The target is a murein L,D-transpeptidase from the Terrabacteria group: MNSDKTLTQLIDGPIDKDKVKIVISKSKYKLTVFYNRKPVKDYMIVMGGDPVNDKRREGDKRTPEGELKVRDLYPHKSWSKFIWINYPTQASWQKHNQAKADGEISEGDTIGGEIGLHGVPVGNDQLVTDGVNWTTGCVSLTNKDVNEIYDVMKVGTPITITH

The starting binder is a nanobody, numbered sequentially along its chain: QVQLVESGGGLVQAGGSLRLSCAASRRFFLALNMAWFRQAPGKEREFVAKIRAVDDRTTYGDSVKGRFTISRDNAEYLVYLQMDSLKPEDTAVYYCAAVLPGSSSRDPELFDYWGQGTQVTVSS

Co-folded model of the target and the binder:
């Protein structure tokens, strides 16, 4: 599933963060790091409590799909690292507003926000390895894995999240 | 799975201070967004304060800004509500509430875990 080799062992030479792209498949519980347009390594992830459907509102427990970017990132005392993504995007708002127009959600529902990638509470890697969708929309990795991907990311790193 | 237990409620004179505590289950404590809500008789639950797990950012209801402070003690798995300059209209049952990451809401329906509540009574 995950390679025993680190990203630096799999990538020749110094890592240029401008060449990094992240692709997340919700249905496969998988995050793939791409470098220079080629897949390098897969990581297991878990997500919000409704792992099937695309996010439409705050509180739906869904992880948003689409073309996103890292908004901010930093070390986190409880979850090892936290990587903010730029949900809601303009595309997120289009989906949210269409869901209201279709009667899928209520007129008073808010779009939400504060979605990111992060680790787990210390000693709780089994949440990820057991496939437990424990967040309300964030993507969660083991603490080892989030530390590894963090080292190749920066503000602006593209992240695609698909079904 | 997450249990929340409030303490520290009681009777206090207007202008006084009181500190509420909320003990939370150790396993998820550091991941929980924690909040205080209150409910006076015949009224809906009102948002009081929230502390965000990701960065400890705090937010407050308009009626308590400047008078109340939410904080957390990660070593003891406690969240506090320091209430200063208390008024009779602060009289209510105060509830500790929690939700896992990915929600920024002040809406009580979006919080998954709740304590039993503790009574605060502010006399004239």
């Amino acid at each position: 599933m995950n390679s025993d080799k680190t990203l630096t062992q799999l990538i020749d030479g110094p890592i240029d963060k401008d060449k990094v792209k992240i692709v997340i498949s919700k249905s496969k519980y998988k995050l793939t790091v791409f470098y220079n347009r080629k897949p390098v390594k897969d990581y297991m992830i878990v997500m919000g409590g409704d792992p099937v459907n695309d996010k439409r509102r705050e509180g739906d427990k869904r992880t948003p799909e689409g073309e996103l970017k890292v908004r901010d990132l930093y070390p986190h005392k409880s979850w090892s690292k936290f990587i903010w993504i730029n949900y809601p995007t303009q595309a997120s708002w289009q989906k949210h507003n269409q869901a209201k127009a279709d009667g899928e959600i209520s007129e008073g529902d808010t779009i939400g926000g504060e979605i990111g990638l992060h680790g787990v509470p210390v000693g709780n890697d089994q949440l990820v390895t057991d496939g437990v969708n424990w967040t309300t929309g964030c993507v969660s990795l083991t603490n080892k894995d989030v530390n590894e991907i963090y080292d190749v990311m920066k503000v602006g790193t593209p992240i695609t999240i698909t079904h | 799975q997450v249990q929340l237990v409030e303490s520290g409620g009681g009777l206090v004179q207007a202008g006084g201070s009181l500190r509420l505590s909320c003990a939370a289950s150790r396993r998820f404590f550091l991941a929980l967004n924690m909040a205080w809500f209150r409910q006076a008789p015949g009224k809906e639950r009102e948002f009081v304060a929230k502390i965000r797990a990701v960065d400890d950012r705090t937010t407050y209801g308009d009626s308590v800004k400047g008078r109340f402070t939410i904080s957390r003690d990660n070593a003891e798995y406690l969240v506090y509500l320091q209430m200063d300059s208390l008024k009779p209209e602060d009289t209510a049952v105060y509830y500790c509430a929690a939700v896992l990451p990915g929600s920024s809401s002040r809406d009580p329906e979006l919080f998954d875990y709740w304590g039993q509540g503790t009574q605060v009574t502010v006399s004239s």

The site combines the target's strand residues H76, W79, F82, W84 and H118 with loops carrying W134, T136 and the charged K55, E58, K61 and E114. The binder's CDR1 lies against W134 and L127, CDR2 against W79, F82 and W84, and CDR3 along T136 and E58. Every structure and outcome here is computed, and none is measured.

The first trial, A53T in CDR2, ranks worse than the starting design. The alanine rests on the target's W79, with its backbone hydrogen-bonded to H76. Threonine branches close to the backbone and may fit awkwardly, but the variant has no reliable pose to confirm that.

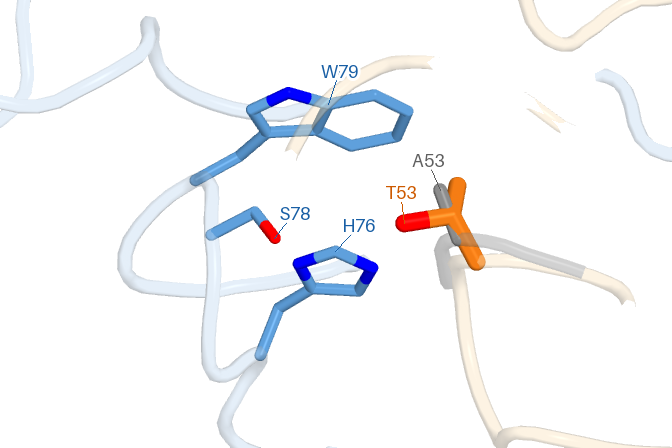
A53T beside the target's H76, S78 and W79, with the old side chain gray, the new one orange and target residues blue. Each close-up shows one of several predicted models, with close polar atoms joined by dashes; some don't hold up in repeat predictions, and the text doesn't count them.

G102N, in CDR3, is predicted to diminish binding sharply. The glycine makes a backbone hydrogen bond to the target's T136. The variant cannot be placed with confidence, and one possibility is that this stretch needs glycine's compactness or flexibility.

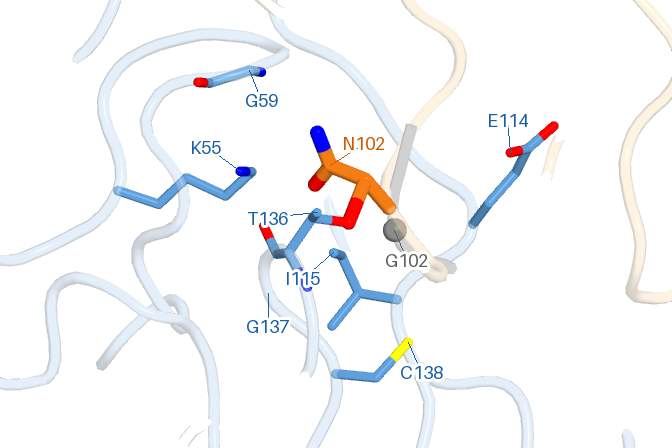
G102N near the target's E114, T136, G137 and C138.

Trial 3, F28V+A53V+L100Y, gives a poorer predicted binder. The original residues touch the target's P121, L127, W134 and W79, and L100 also bonds to T136 through its backbone. With three mutations and an uncertain pose, we cannot assign the blame.

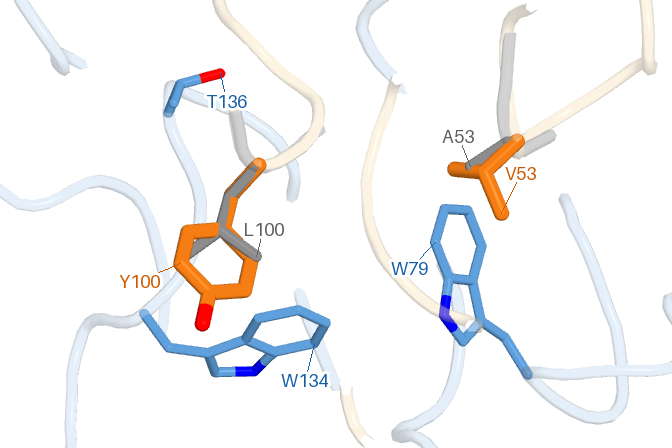
L100Y and A53V, overlaid on the earlier pose, with the target's W79, W134 and T136.

S105Y is predicted to destabilize the complex. The serine lies against the target's E58 and bonds to it through the backbone. A tyrosine ring may be too bulky here, although no dependable pose emerges.

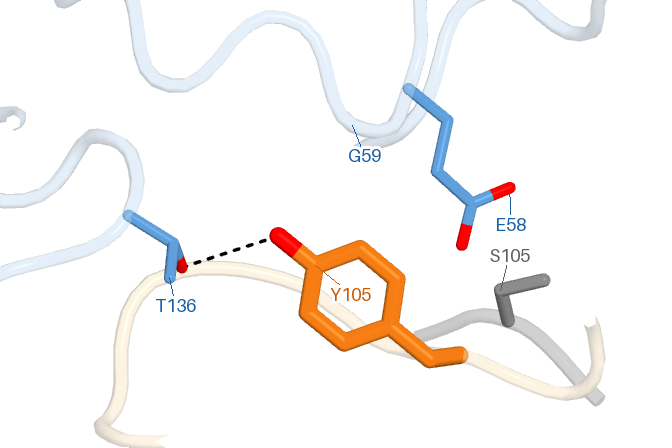
S105Y near the target's E58, G59 and T136.

Next, G102S+S104N+S105H ranks worse. All three side chains grow in a segment that hydrogen-bonds to the target's T136 and E58. Crowding is plausible, but the binding geometry is unresolved.

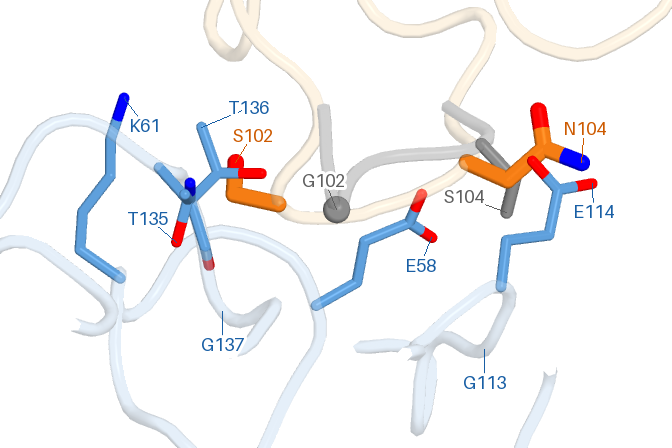
G102S and S104N, overlaid on the earlier pose, near the target's E58, E114 and T136.

With R52L, the nanobody is predicted to bind more tightly, and this becomes the current lead. The arginine lies on the target's W84 and forms a salt bridge with E114, whereas leucine only grazes E114. However, the binder's R57 now pairs with that glutamate, and its L30 gains a backbone bond to W79, while its S104 loses a bond to E58. These rearrangements may compensate for the missing arginine.

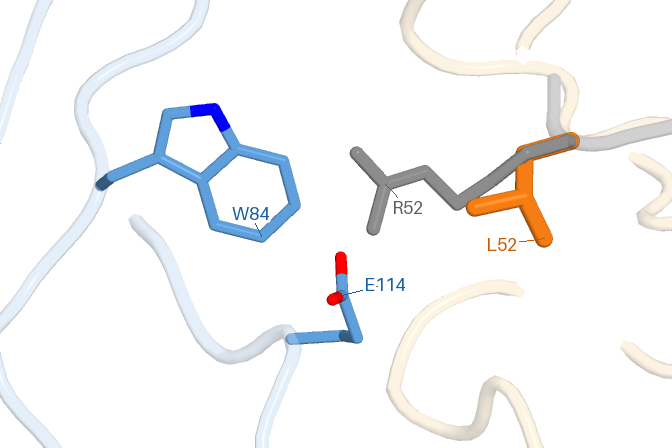
R52L with the target's W84 and E114.

Added to that lead, S105G is predicted to boost binding greatly, and it is carried forward. Glycine gives up the serine's packing on the target's E58 but keeps the backbone hydrogen bond, and the binder's P101 gains contact with the target's H118. Removing the side chain perhaps lets CDR3 settle more closely, which would fit the tyrosine result.

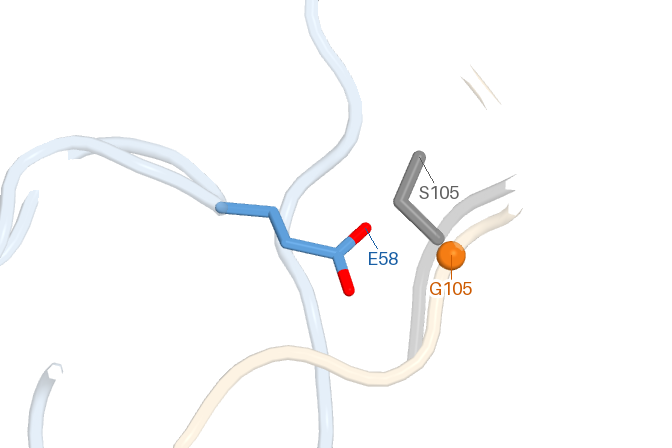
S105G beside the target's E58.

Trial 8, R27W+A53G+D55W, ranks far worse than the current lead. It replaces an arginine bonded to the target's N124, the alanine on W79, and an aspartate that skims Y74 and H76. No trustworthy pose shows whether the two large rings or the lost methyl group matter more.

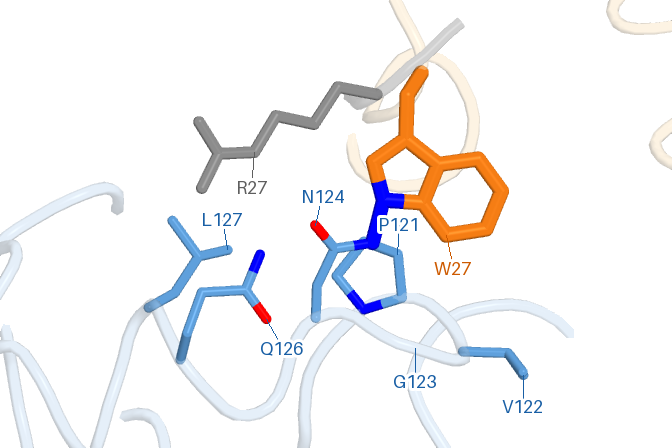
R27W near the target's P121, N124 and L127.

S103D is a much poorer predicted binder. The serine's backbone bonds to the target's T136. Aspartate brings negative charge to a region holding both acidic and basic residues, but without a settled pose the cause remains open.

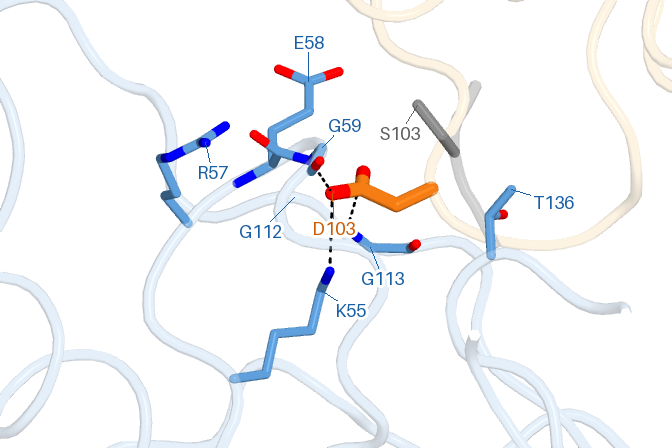
S103D near the target's K55, R57, E58 and T136.

Trial 10, L52R+L100G+S103D, is predicted to stabilize the complex and becomes the current lead. The restored R52 pairs with the target's E114, while G100 gives up leucine's packing on W134 and its backbone bond to T136. D103 keeps its own bond to T136, forms a salt bridge with K55, nestles against E58, G112 and G113, and hydrogen-bonds to the backbones of G59 and G113. Elsewhere, the binder's A31, V99 and P101 gain packing, while R27, L30 and A53 lose hydrogen bonds.

The same aspartate thus ranks far worse alone and better in company. Glycine at 100 might let the loop present it differently, but no variant separates that effect from the return of arginine.

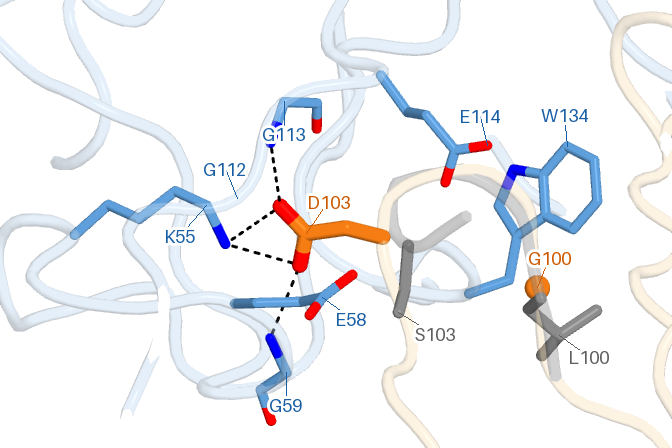
S103D and L100G with the target's K55, E58, G59, G113 and W134.

P101F is predicted to bind far more weakly. Proline sits among the target's W79, H118, W134 and T135, and its backbone bonds to T136. Phenylalanine yields no credible pose, which suggests that proline's compact ring or its restraint on the backbone matters.

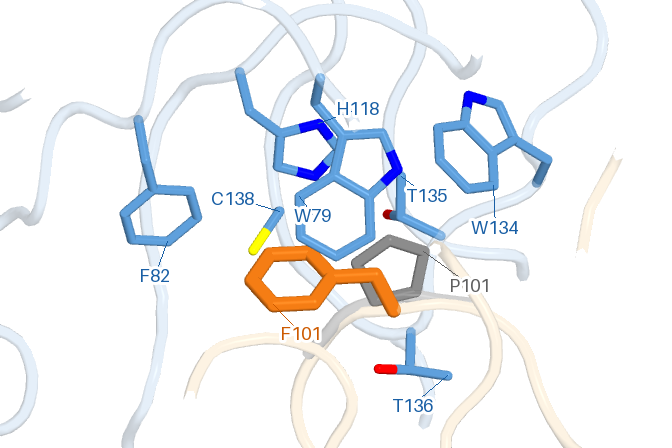
P101F among the target's W79, H118, W134 and T136.

A53R leaves the ranking about the same, so the current lead keeps alanine. Arginine retains contact with the target's W79, extends along H76 and S78, and makes hydrogen bonds to both. Perhaps offsetting this, the binder's A31 leaves W79 and its D56 loses a salt bridge to K77. Size alone therefore seems not to explain the earlier threonine result.

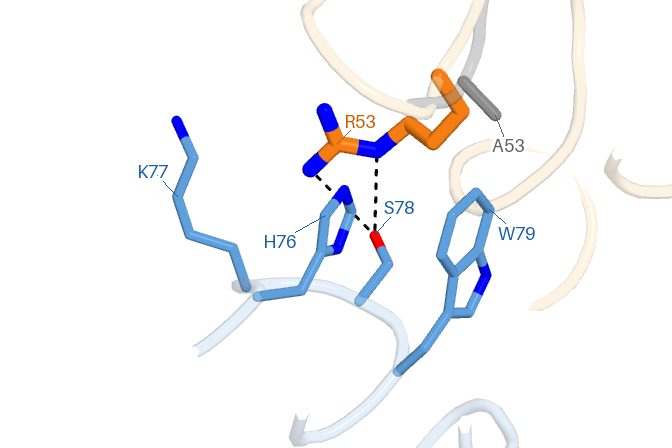
A53R with the target's H76, K77, S78 and W79.

S104T makes little difference to predicted binding and is not kept. Serine and threonine both just brush the target's E58, G59 and T136, so the extra methyl group has little to engage. The binder's A31 again loses contact with W79.

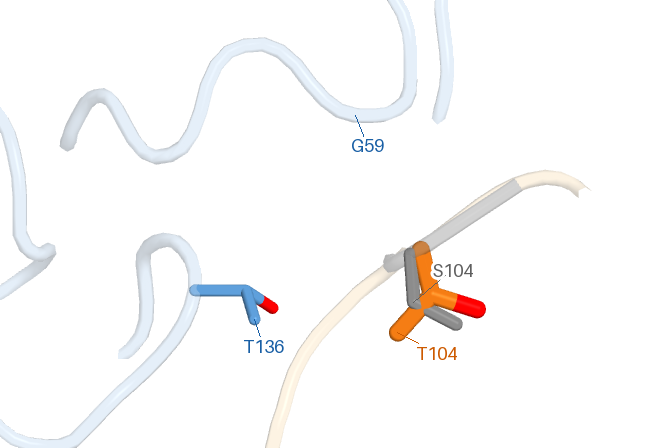
S104T near the target's G59 and T136.

D103V ranks worse. Valine packs against the target's T136 and keeps the backbone bond there, but it cannot replace the salt bridge to K55 or the bonds to G59 and G113. The binder's V99 and L110 also lose contacts, despite some gains in CDR1 and CDR2. In this lead, aspartate's polar network appears valuable.

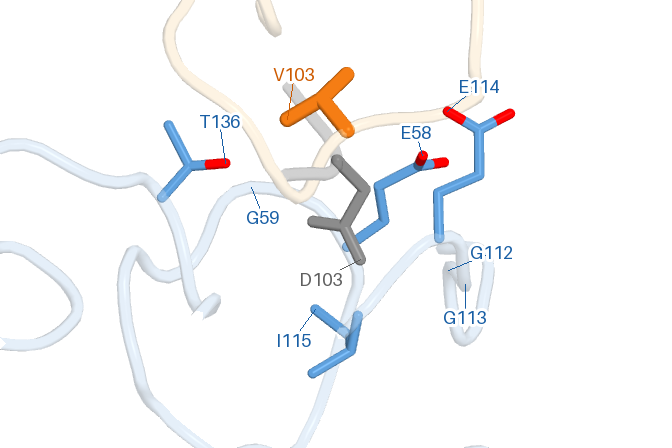
D103V near the target's E58, G59, G113 and T136.

Trial 15, R52E+V54I+G105R, is predicted to destabilize the complex severely. Isoleucine preserves valine's contacts, but E52 turns the attraction to the target's E114 into a meeting of like charges. R105 finds a salt bridge with the target's D109, yet also approaches the target's R57. Repulsion at either position could contribute, even with the binder's own R57 pairing with E114.

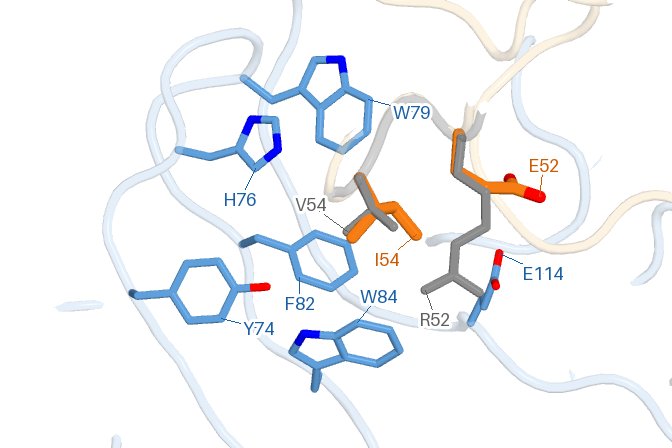
V54I and R52E with the target's W79, F82, W84 and E114.

For V54I+P101V+D103G, the result is a far poorer predicted binder. I54 stays on the target's aromatic patch and adds contacts with Y74 and E114. V101 reaches E114 and C138 but loses proline's contacts with H118, W134 and T135, and G103 gives up the aspartate's network. Those CDR3 losses are likely suspects, though no mutation is isolated.

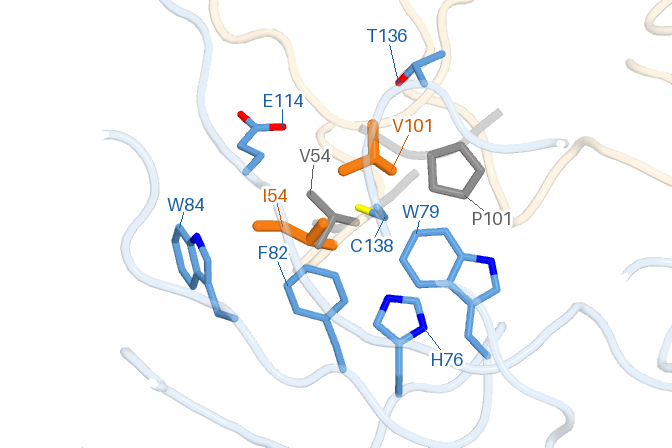
V54I and P101V with the target's W79, F82, W84, T136 and C138.

F28L+D103Y+S104N ranks far worse. L28 holds on to the target's W134 but loses L127. Y103 lies on E58, G59 and T136 without the salt bridge to K55, while N104 gains a hydrogen bond to E114. The new bond apparently cannot make up for what is lost.

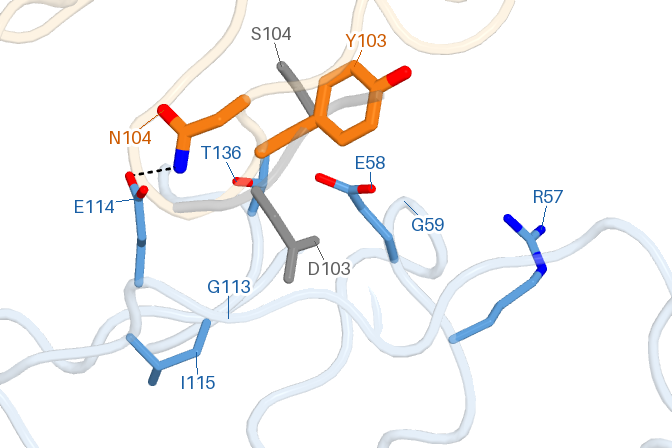
D103Y and S104N near the target's E58, G59, E114 and T136.

The best design is the one from trial 10. It carries L100G+S103D+S105G, with R52 restored, and ranks far better than the start, with a confidently predicted interface: QVQLVESGGGLVQAGGSLRLSCAASRRFFLALNMAWFRQAPGKEREFVAKIRAVDDRTTYGDSVKGRFTISRDNAEYLVYLQMDSLKPEDTAVYYCAAVGPGDSGRDPELFDYWGQGTQVTVSS

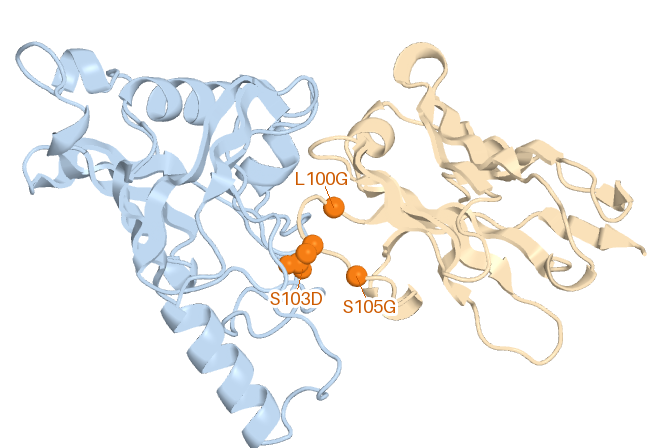
The final complex, with the target pale blue, the binder pale orange and the side chains that differ from the start as orange spheres.

So what does this target want? The predictions favor hydrophobic side chains on its aromatic surfaces: the binder's F28 on L127 and W134, V54 on W79, F82 and W84, and a compact P101 among W79, H118 and W134. They also favor a CDR3 whose backbone bonds to the target's T136 from positions 101 to 103, with glycine at 102 and 105.

Around this core, the binder's R52, D56, D103 and D112 pair with the target's E114, K77, K55 and K61, respectively. Aspartate at 103 is favored only in context, here alongside G100 and R52. Position 52 also accepts leucine in an earlier design, 53 tolerates arginine, and 104 tolerates threonine. The models argue against threonine at 53, bulk at 101, 102 or 105, and removing the aspartate once its network has formed. More tentatively, they argue against placing like charges beside the target's E114 or R57.